# Editing a nanobody against an archaeal Hsp20 protein

The target is an Hsp20 family protein from a Candidatus Bathyarchaeota archaeon.

Target sequence: MKEPEPLIDIFQNGDNIMVVAELKGFRKENIKARVEKRRLVLSANAHGRSYHKILSLPKAVVPESMRMAYKNGVVEIILKKAIEAKAIKELAG

Starting nanobody, numbered sequentially rather than by an antibody scheme: QVQLQESGGGLVQAGGSLRLSCAASGSDVSVSFVTWYRQAPGKQREWVATMTALGLLIYASSVEGRFTLSRDNAKNTVYLQMNSLKPEDTAVYYCNLFYRGESYWGQGTQVTVSS

This is the structural model for those sequences.
């Protein structure tokens, strides 16, 4: 069974990344989001329906900064960008 | 059709407070992203704060802890409470409303913070 293709927008303001996704047919408690560096994993599961999407973010983010809201079939996720020490990051590998 | 009117700017001494208003017509602030930007002469426009459609509040690090967003849905208005103002906050403040892929701007309100 094919998963429906959601409408997803990603915005940046200052040191924040905002993700807005249309995700109808779930309840807030059924929606999970987690972050791995530059990836946002957005999933939902209810009554034999499931949704799973991995989104590439334009910058690495701080996972503990995540804030989420869900209403009327729309999820909003806000994350702080991580500070990148490009030279140090390359050496640490 | 969509119109934004900023107000509440003025001249204030450092350490003082101002409350800016962004009153909207032709749209509904409770379903929109409402963002404050500011621009000082000769500088690039700077993001200040955003209220998302679902009511999440986001602030630039330079203003976090000093500025507070709020909304009055009955007046279709978003407010920016600015406390502990510094000369560096001097700028024209602009309200932006984003709704269904469209962006709308107000004309701006001047904030001047003297030392």
């Amino acid at each position: 069974m094919k998963e429906p293709e959601p409408l997803i927008d990603i915005f940046q303001n200052g040191d924040n990344i905002m993700v807005v996704a249309e995700l109808k047919g779930f309840r807030k408690e059924n929606i999970k989001a987690r972050v791995e560096k530059r990836r946002l994993v957005l999933s939902a599961n209810a009554h034999g329906r499931s949704y799973h999407k991995i989104l590439s973010l334009p910058k690495a983010v701080v996972p503990e900064s995540m804030r989420m809201a869900y209403k009327n079939g729309v999820v909003e996720i806000i994350l702080k960008k991580a500070i990148e020490a490009k030279a140090i990051k390359e050496l640490a590998g | 059709q969509v119109q934004l009117q900023e107000s509440g700017g003025g001249l204030v001494q450092a350490g003082g407070s101002l409350r800016l208003s962004c009153a909207a017509s032709g749209s509904d602030v409770s379903v929109s992203f409402v963002t404050w930007y500011r621009q000082a002469p000769g500088k690039q426009r700077e993001w200040v704060a955003t209220m998302t459609a679902l009511g999440l509040l986001i602030y630039a690090s330079s203003v976090e802890g000093r500025f507070t967003l709020s909304r009055d849905n009955a007046k279709n208005t978003v407010y920016l409470q600015m406390n502990s103002l510094k000369p560096e906050d001097t700028a024209v403040y602009y309200c932006n409303l984003f709704y269904r892929g469209e962006s709308y701007w107000g004309q701006g309100t001047q904030v001047t913070v003297s030392s």

All structures and binding effects here are computed, not measured.

## Step 1: Tyrosine in place of Thr35

The binder's Thr35, in CDR1, makes no steady contact with the target. With tyrosine in its place, the variant is predicted to bind better and becomes the baseline.

The new ring only grazes the target's Asn13, while the binder's Thr52 gains packing against target Glu76. The larger side chain may help fill the interface, though such light contact is an incomplete explanation.

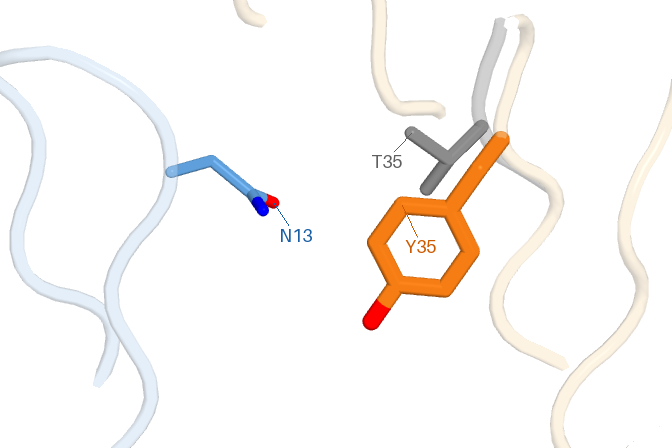
Tyrosine in place of Thr35 near target Asn13, with the old side chain gray, the new one orange and target residues blue. The close-ups each come from a single predicted structure, whose polar contacts are dashed; the description keeps to bonds found in a majority of the models.

## Step 2: Tyrosine in place of Leu56

In CDR2, the binder's Leu56 rests against the target's Ala69, Glu76 and Ile78. With tyrosine here, predicted binding is far weaker than the baseline's, so leucine stays.

No reliable pose emerges, leaving no new contacts to inspect. A long, rigid ring may fit poorly where the branched leucine sits.

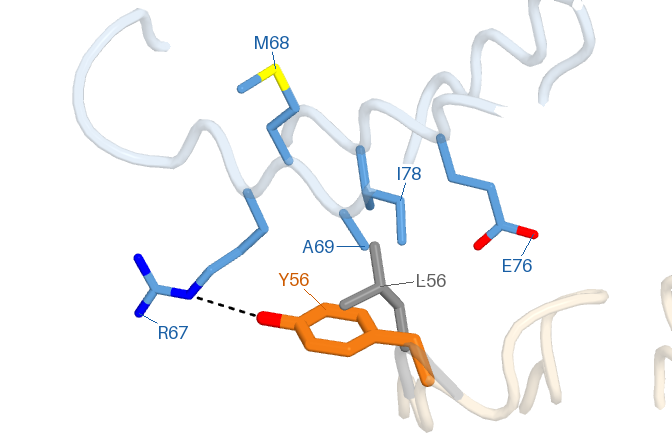
Tyrosine in place of Leu56, with target Arg67, Met68, Ala69, Glu76 and Ile78.

## Step 3: Asparagine in place of Leu56

Asparagine is close to leucine in size, but offers a polar amide to the same patch of target Ala69, Glu76 and Ile78. The variant behaves as a badly compromised binder in the prediction and is dropped.

Again the complex cannot be placed with confidence. Together with the tyrosine result, this suggests that the site needs both a compact shape and a nonpolar surface.

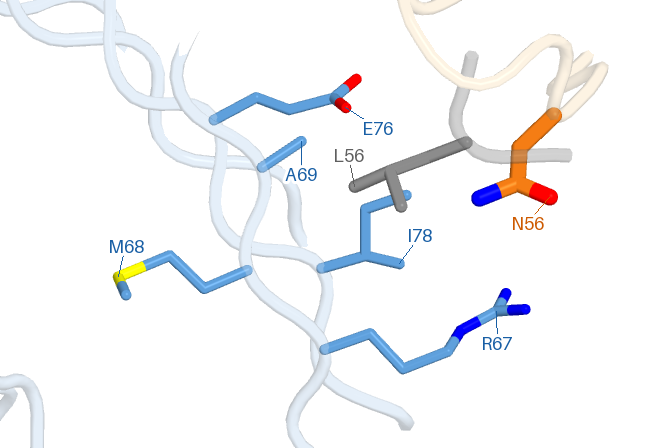
Asparagine in place of Leu56, with target Arg67, Met68, Ala69, Glu76 and Ile78.

## Step 4: Serine in place of Ala53

The binder's Ala53, in CDR2, hydrogen-bonds through its backbone to target Glu76. If you put serine here, predicted binding goes down sharply, so alanine remains.

Serine keeps the backbone bond and adds a side-chain hydrogen bond to Glu76, so the contacts do not explain the loss. Possibly the hydroxyl gives up more in leaving water than the new bond repays.

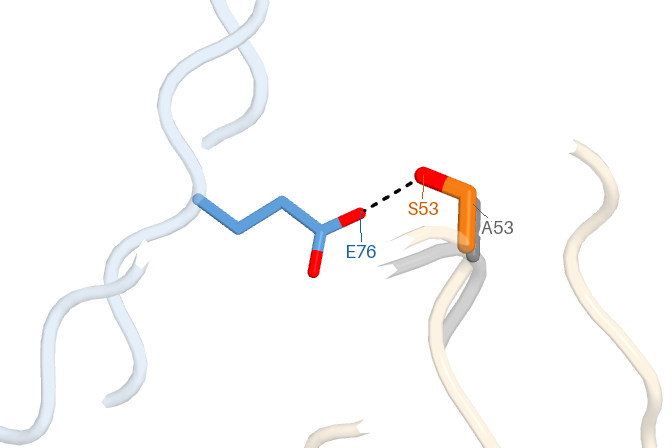
Serine in place of Ala53, beside target Glu76.

## Step 5: Threonine in place of Phe33

The binder's Phe33, in CDR1, lies against target Met18 and Val20. Swapped into the baseline, threonine severely impairs predicted binding and is not kept.

The variant has no dependable pose. Methionine and valine offer a greasy surface, which a short, partly polar side chain probably cannot cover as the ring does.

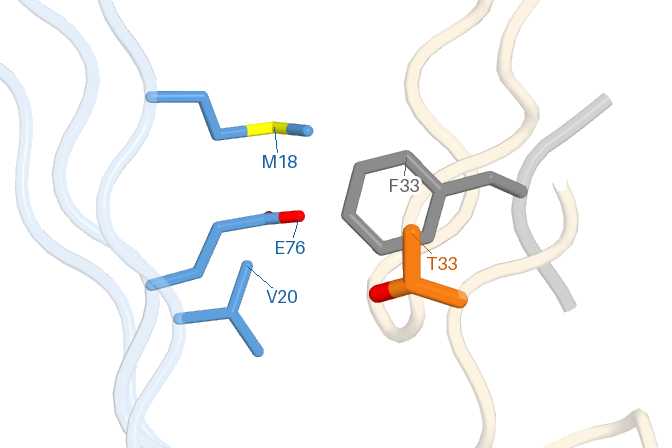
Threonine in place of Phe33, with target Met18, Val20 and Glu76.

## Step 6: Aspartate in place of Leu56

This substitution puts a negative charge where the binder's Leu56 meets target Ala69, Glu76 and Ile78. The variant is predicted to bind far worse, and the baseline is unchanged.

The nanobody adopts a different pose, with Asp56 forming a salt bridge to target Arg67. That pairing apparently cannot replace leucine's packing. Like tyrosine and asparagine, aspartate seems a poor match for a site suited to a compact hydrocarbon.

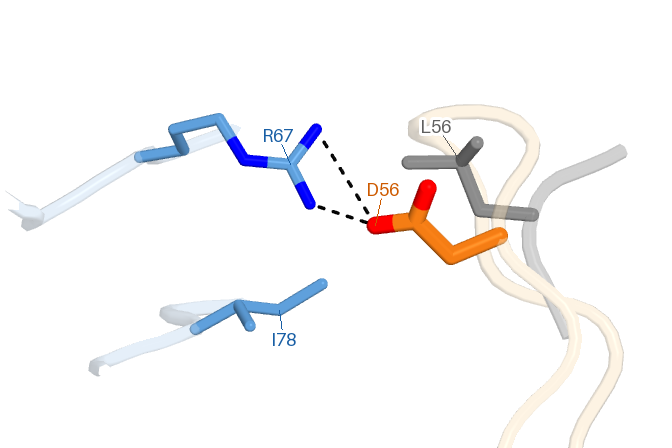
Aspartate in place of Leu56, with target Arg67 and Ile78 and the old binder overlaid on the new pose.

## Step 7: Phenylalanine in place of Tyr35

The binder's Tyr35 just brushes target Asn13, and phenylalanine removes its hydroxyl. Predicted binding is on par with the baseline, which retains tyrosine.

Phe35 packs against target Asn13 and Met18. Other contacts shift both ways: the binder's Phe33 reaches target Phe11 and Glu76, for example, while its Leu56 loses target Ile78. The ring seems to matter more than the hydroxyl.

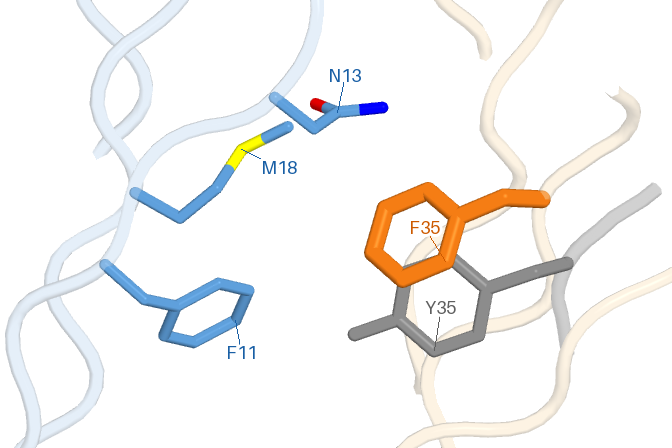
Phenylalanine in place of Tyr35, with target Phe11, Asn13 and Met18.

## Step 8: Isoleucine in place of Thr52

The binder's Thr52, in CDR2, both packs against and hydrogen-bonds to target Glu76. The isoleucine variant behaves as a much poorer binder in the computation and is set aside.

No trustworthy pose is found. Isoleucine branches like threonine but is larger and has no hydroxyl, so it may crowd the glutamate while depriving it of a polar partner.

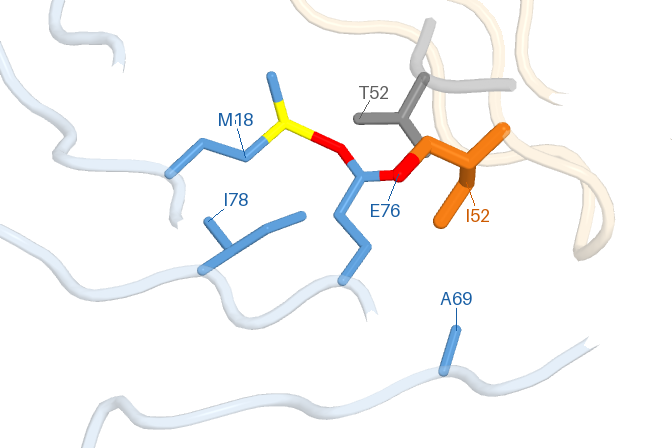
Isoleucine in place of Thr52, with target Met18, Ala69, Glu76 and Ile78.

## Step 9: Glutamine in place of Ile58

The binder's Ile58, in CDR2, touches target Asn13, Asn16, Met18 and Ile78. If you put glutamine here, predicted binding rises substantially, and this variant becomes the baseline.

Gln58 hydrogen-bonds to target Asn16 and the backbone of Ser65, and packs against Ile78 and Lys80. Glutamine likely suits this mixed surface because its carbon stem can pack while its amide reaches polar partners.

The surroundings adjust too. The binder's Tyr37 gains a hydrogen bond to target Asn13 as its Thr50 loses one, and its Phe33 picks up target Phe11 and Glu76. Some of the benefit may come from this reseating.

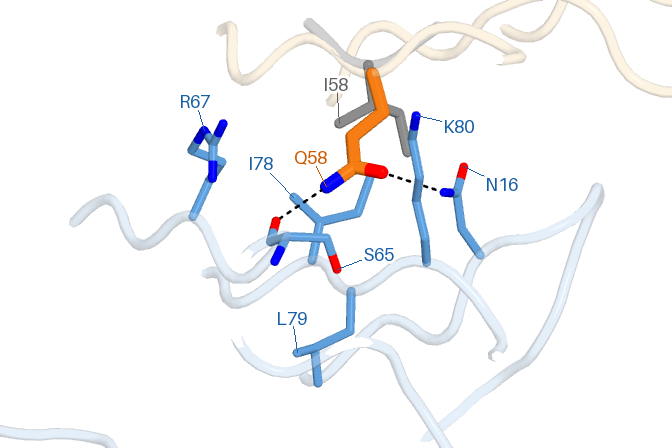
Glutamine in place of Ile58, with target Asn16, Ser65, Ile78 and Lys80 among the residues drawn and the old binder overlaid on the new pose.

## Step 10: Phenylalanine in place of Leu54

The binder's Leu54, in CDR2, nestles against target Ala69, Tyr70, Lys71 and Glu76, with a backbone hydrogen bond to Glu76. Swapping in phenylalanine greatly impairs predicted binding, so leucine is retained.

The ring keeps the backbone bond but trades target Tyr70 for Val74. Farther off, the binder's Tyr37 loses its hold on target Gly14, and its Asn96 loses a hydrogen bond to target Asn13. The extra bulk may tilt the nanobody away from those partners.

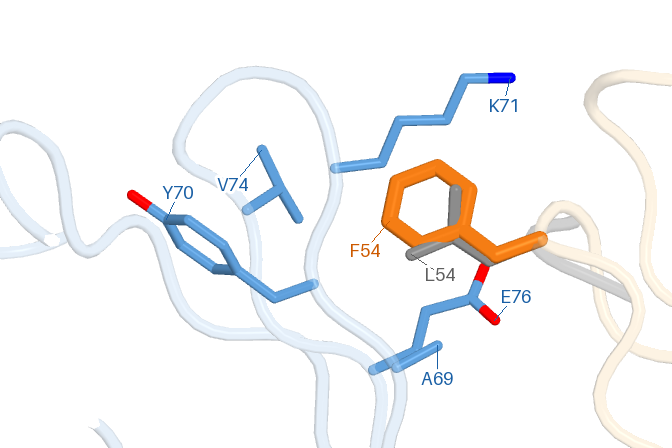
Phenylalanine in place of Leu54, with target Ala69, Tyr70, Lys71, Val74 and Glu76.

## Step 11: Tyrosine in place of Phe98

In CDR3, the binder's Phe98 leans on target Phe11. The tyrosine variant is predicted to bind about as well, and the baseline keeps phenylalanine.

Tyr98 makes the same contact, and its hydroxyl finds no target partner. The position appears to tolerate added polarity.

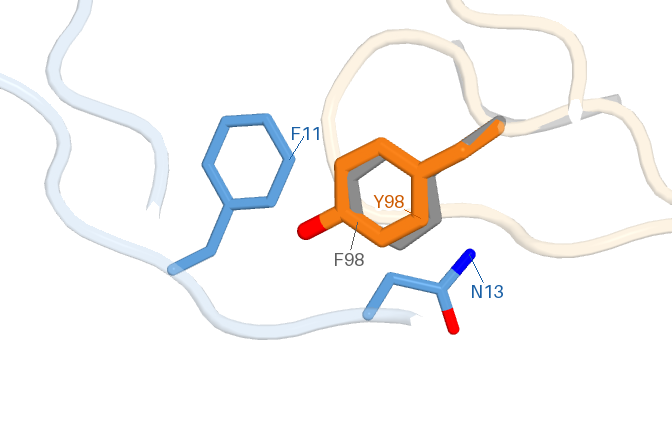
Tyrosine in place of Phe98, with target Phe11 and Asn13.

## Step 12: Methionine in place of Thr50

The binder's Thr50, in CDR2, now hydrogen-bonds to target Asn16 and packs against Ile78. With methionine here, computed binding is much weaker than the baseline's, and threonine stays.

Met50 touches target Met18 and Ile78 but gives up the bond to Asn16. The binder's Tyr37 also loses target Gly14, and its Asn96 no longer bonds to target Asn13. A longer, nonpolar side chain probably disrupts this polar network.

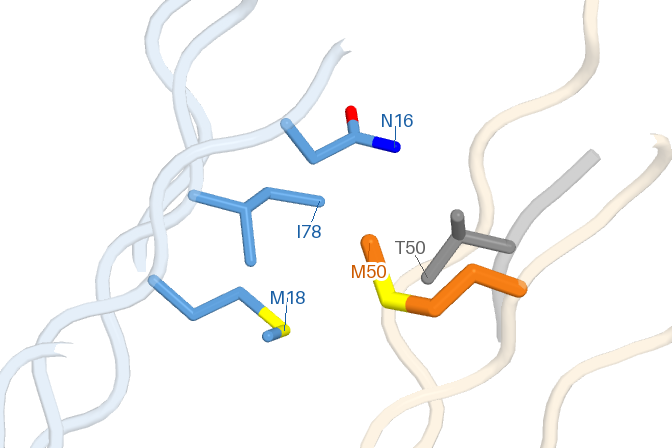
Methionine in place of Thr50, with target Asn16, Met18 and Ile78.

## Step 13: Arginine in place of Tyr35

In the current baseline, the binder's Tyr35 packs against target Asn13 and Met18. The arginine variant behaves as a severely compromised binder in the prediction and is discarded.

Arg35 only skims target Phe11 and Asn13. The binder's Trp47 and Thr50 gain hydrogen bonds to Asn13, but its Tyr37 loses target Gly14. A flexible, charged side chain seems a poor substitute for a ring beside Met18.

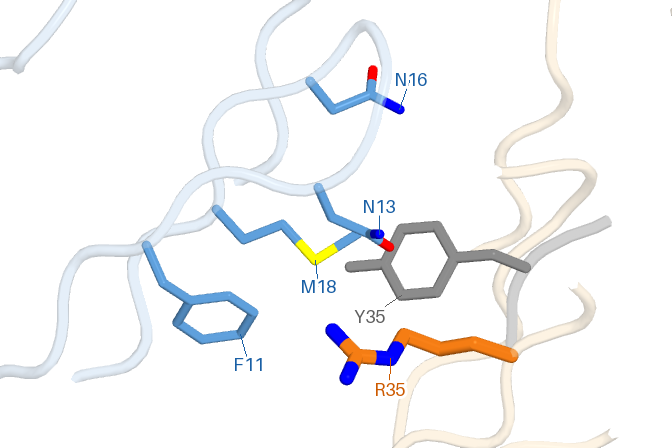
Arginine in place of Tyr35, with target Phe11, Asn13, Asn16 and Met18.

## Step 14: Glutamate in place of Phe98

This step returns to the binder's Phe98, which rests on target Phe11. If you put glutamate here, predicted binding goes up, and the substitution joins the baseline.

Glu98 still packs against Phe11, and the binder's Gln58 gains packing against target Asn16. No salt bridge appears at position 98, so the contacts do not clearly explain the gain. An aromatic ring seems unnecessary here.

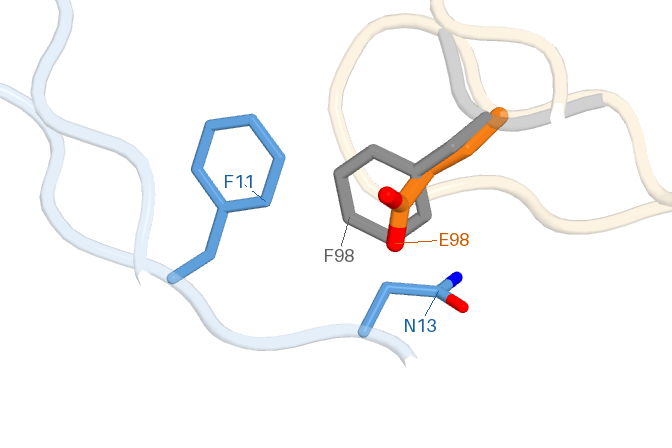
Glutamate in place of Phe98, with target Phe11 and Asn13.

## Step 15: Leucine in place of Tyr59

The binder's Tyr59, in CDR2, hydrogen-bonds through its backbone to target Lys80. Swapping in leucine leaves predicted binding essentially unchanged, and tyrosine stays.

Leu59 preserves that bond. Since the contact uses the main chain, the side chain probably contributes little.

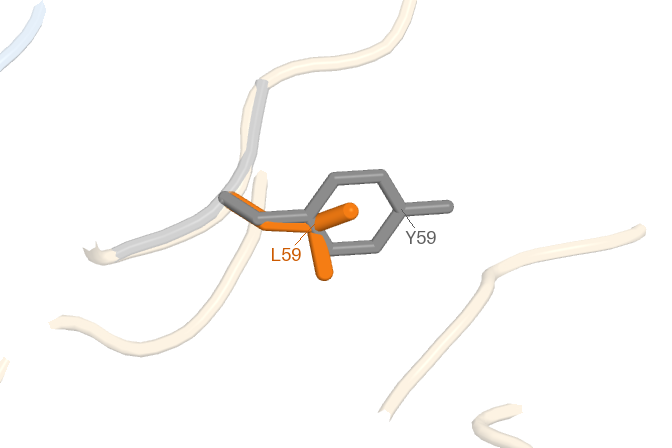
Leucine in place of Tyr59, with no target residue near enough to be drawn.

## Step 16: Serine in place of Thr50

The binder's Thr50 bonds to target Asn16 and packs against Ile78; serine keeps its hydroxyl but removes its methyl group. The variant is predicted to bind far worse and is not adopted.

Ser50 loses both contacts and barely reaches target Asn13. The binder's Trp47, Leu56 and Gln58 each lose some packing too. Taken with methionine, this suggests that the site needs threonine's combination of hydroxyl, methyl and modest size.

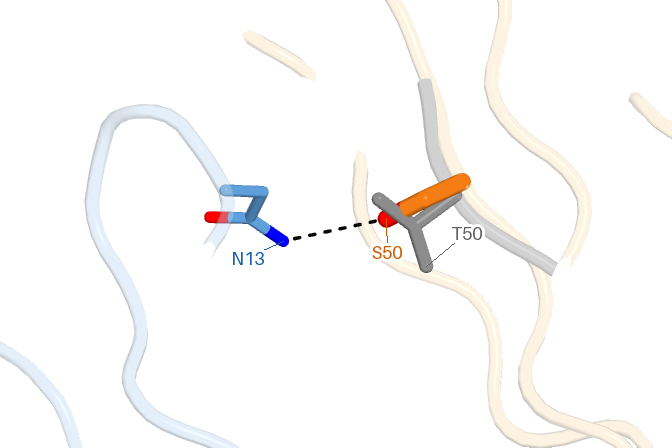
Serine in place of Thr50, with target Asn13 and the old binder overlaid on the new pose.

## Step 17: Threonine in place of Tyr35

This substitution restores the starting residue where the binder's Tyr35 packs against target Asn13 and Met18. Predicted binding is weaker than the baseline's, so tyrosine remains.

The binder's Thr35 and Thr50 both hydrogen-bond to target Asn13, but its Tyr37 loses that bond, and its Phe33 slips off target Val20 and Glu76. A ring at position 35 may help seat its neighbors, consistent with phenylalanine matching tyrosine while arginine does not.

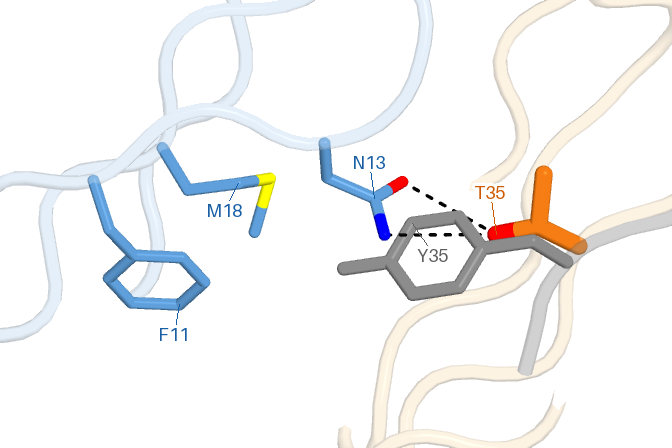
Threonine in place of Tyr35, with target Phe11, Asn13 and Met18.

## The resulting design

The best design is the baseline from step 14, carrying Tyr35, Gln58 and Glu98. It is predicted to bind far better than the starting nanobody, with a confidently modelled interface.

Final sequence: QVQLQESGGGLVQAGGSLRLSCAASGSDVSVSFVYWYRQAPGKQREWVATMTALGLLQYASSVEGRFTLSRDNAKNTVYLQMNSLKPEDTAVYYCNLEYRGESYWGQGTQVTVSS

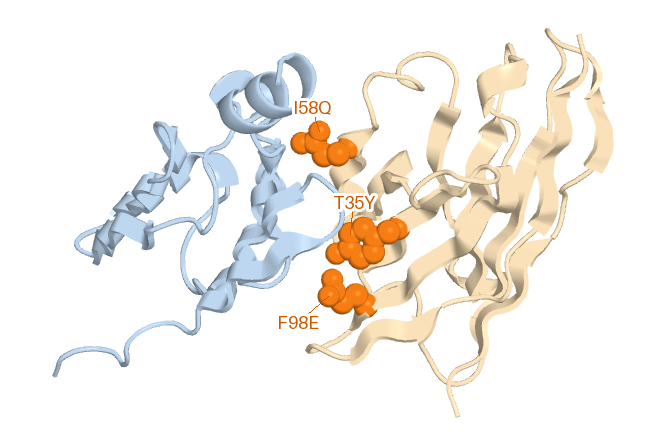
The final complex, with the target pale blue, the binder pale orange and the side chains that differ from the start as orange spheres.

## What this target wants from a binder

The predictions favor aromatic cover over the target's strand surface around Met18. The binder's Phe33 spans target Phe11, Met18, Val20 and Glu76, with tyrosine or phenylalanine beside it at position 35.

In CDR2, they favor a close fit around target Ala69, Glu76 and Ile78: leucines at binder positions 54 and 56, alanine at 53, and a threonine at 52 that bonds to Glu76. Near target Asn16, they favor side chains that both pack and hydrogen-bond, namely Thr50 and Gln58. The binder's Tyr37, Trp47 and Asn96 meet the target's Asn13 to Asn16 stretch, and its Glu64 pairs with target Lys80, though none of these positions was varied.

There is more freedom at binder position 59, which contacts through its backbone, and at 98, where glutamate is preferred over phenylalanine.

The predictions argue against extra bulk at 50, 52, 54 or 56, shrinking 33 or 50, threonine or arginine at 35, and polar groups at 53 or 56. They favor preserving the overall fit over adding an isolated hydrogen bond or salt bridge.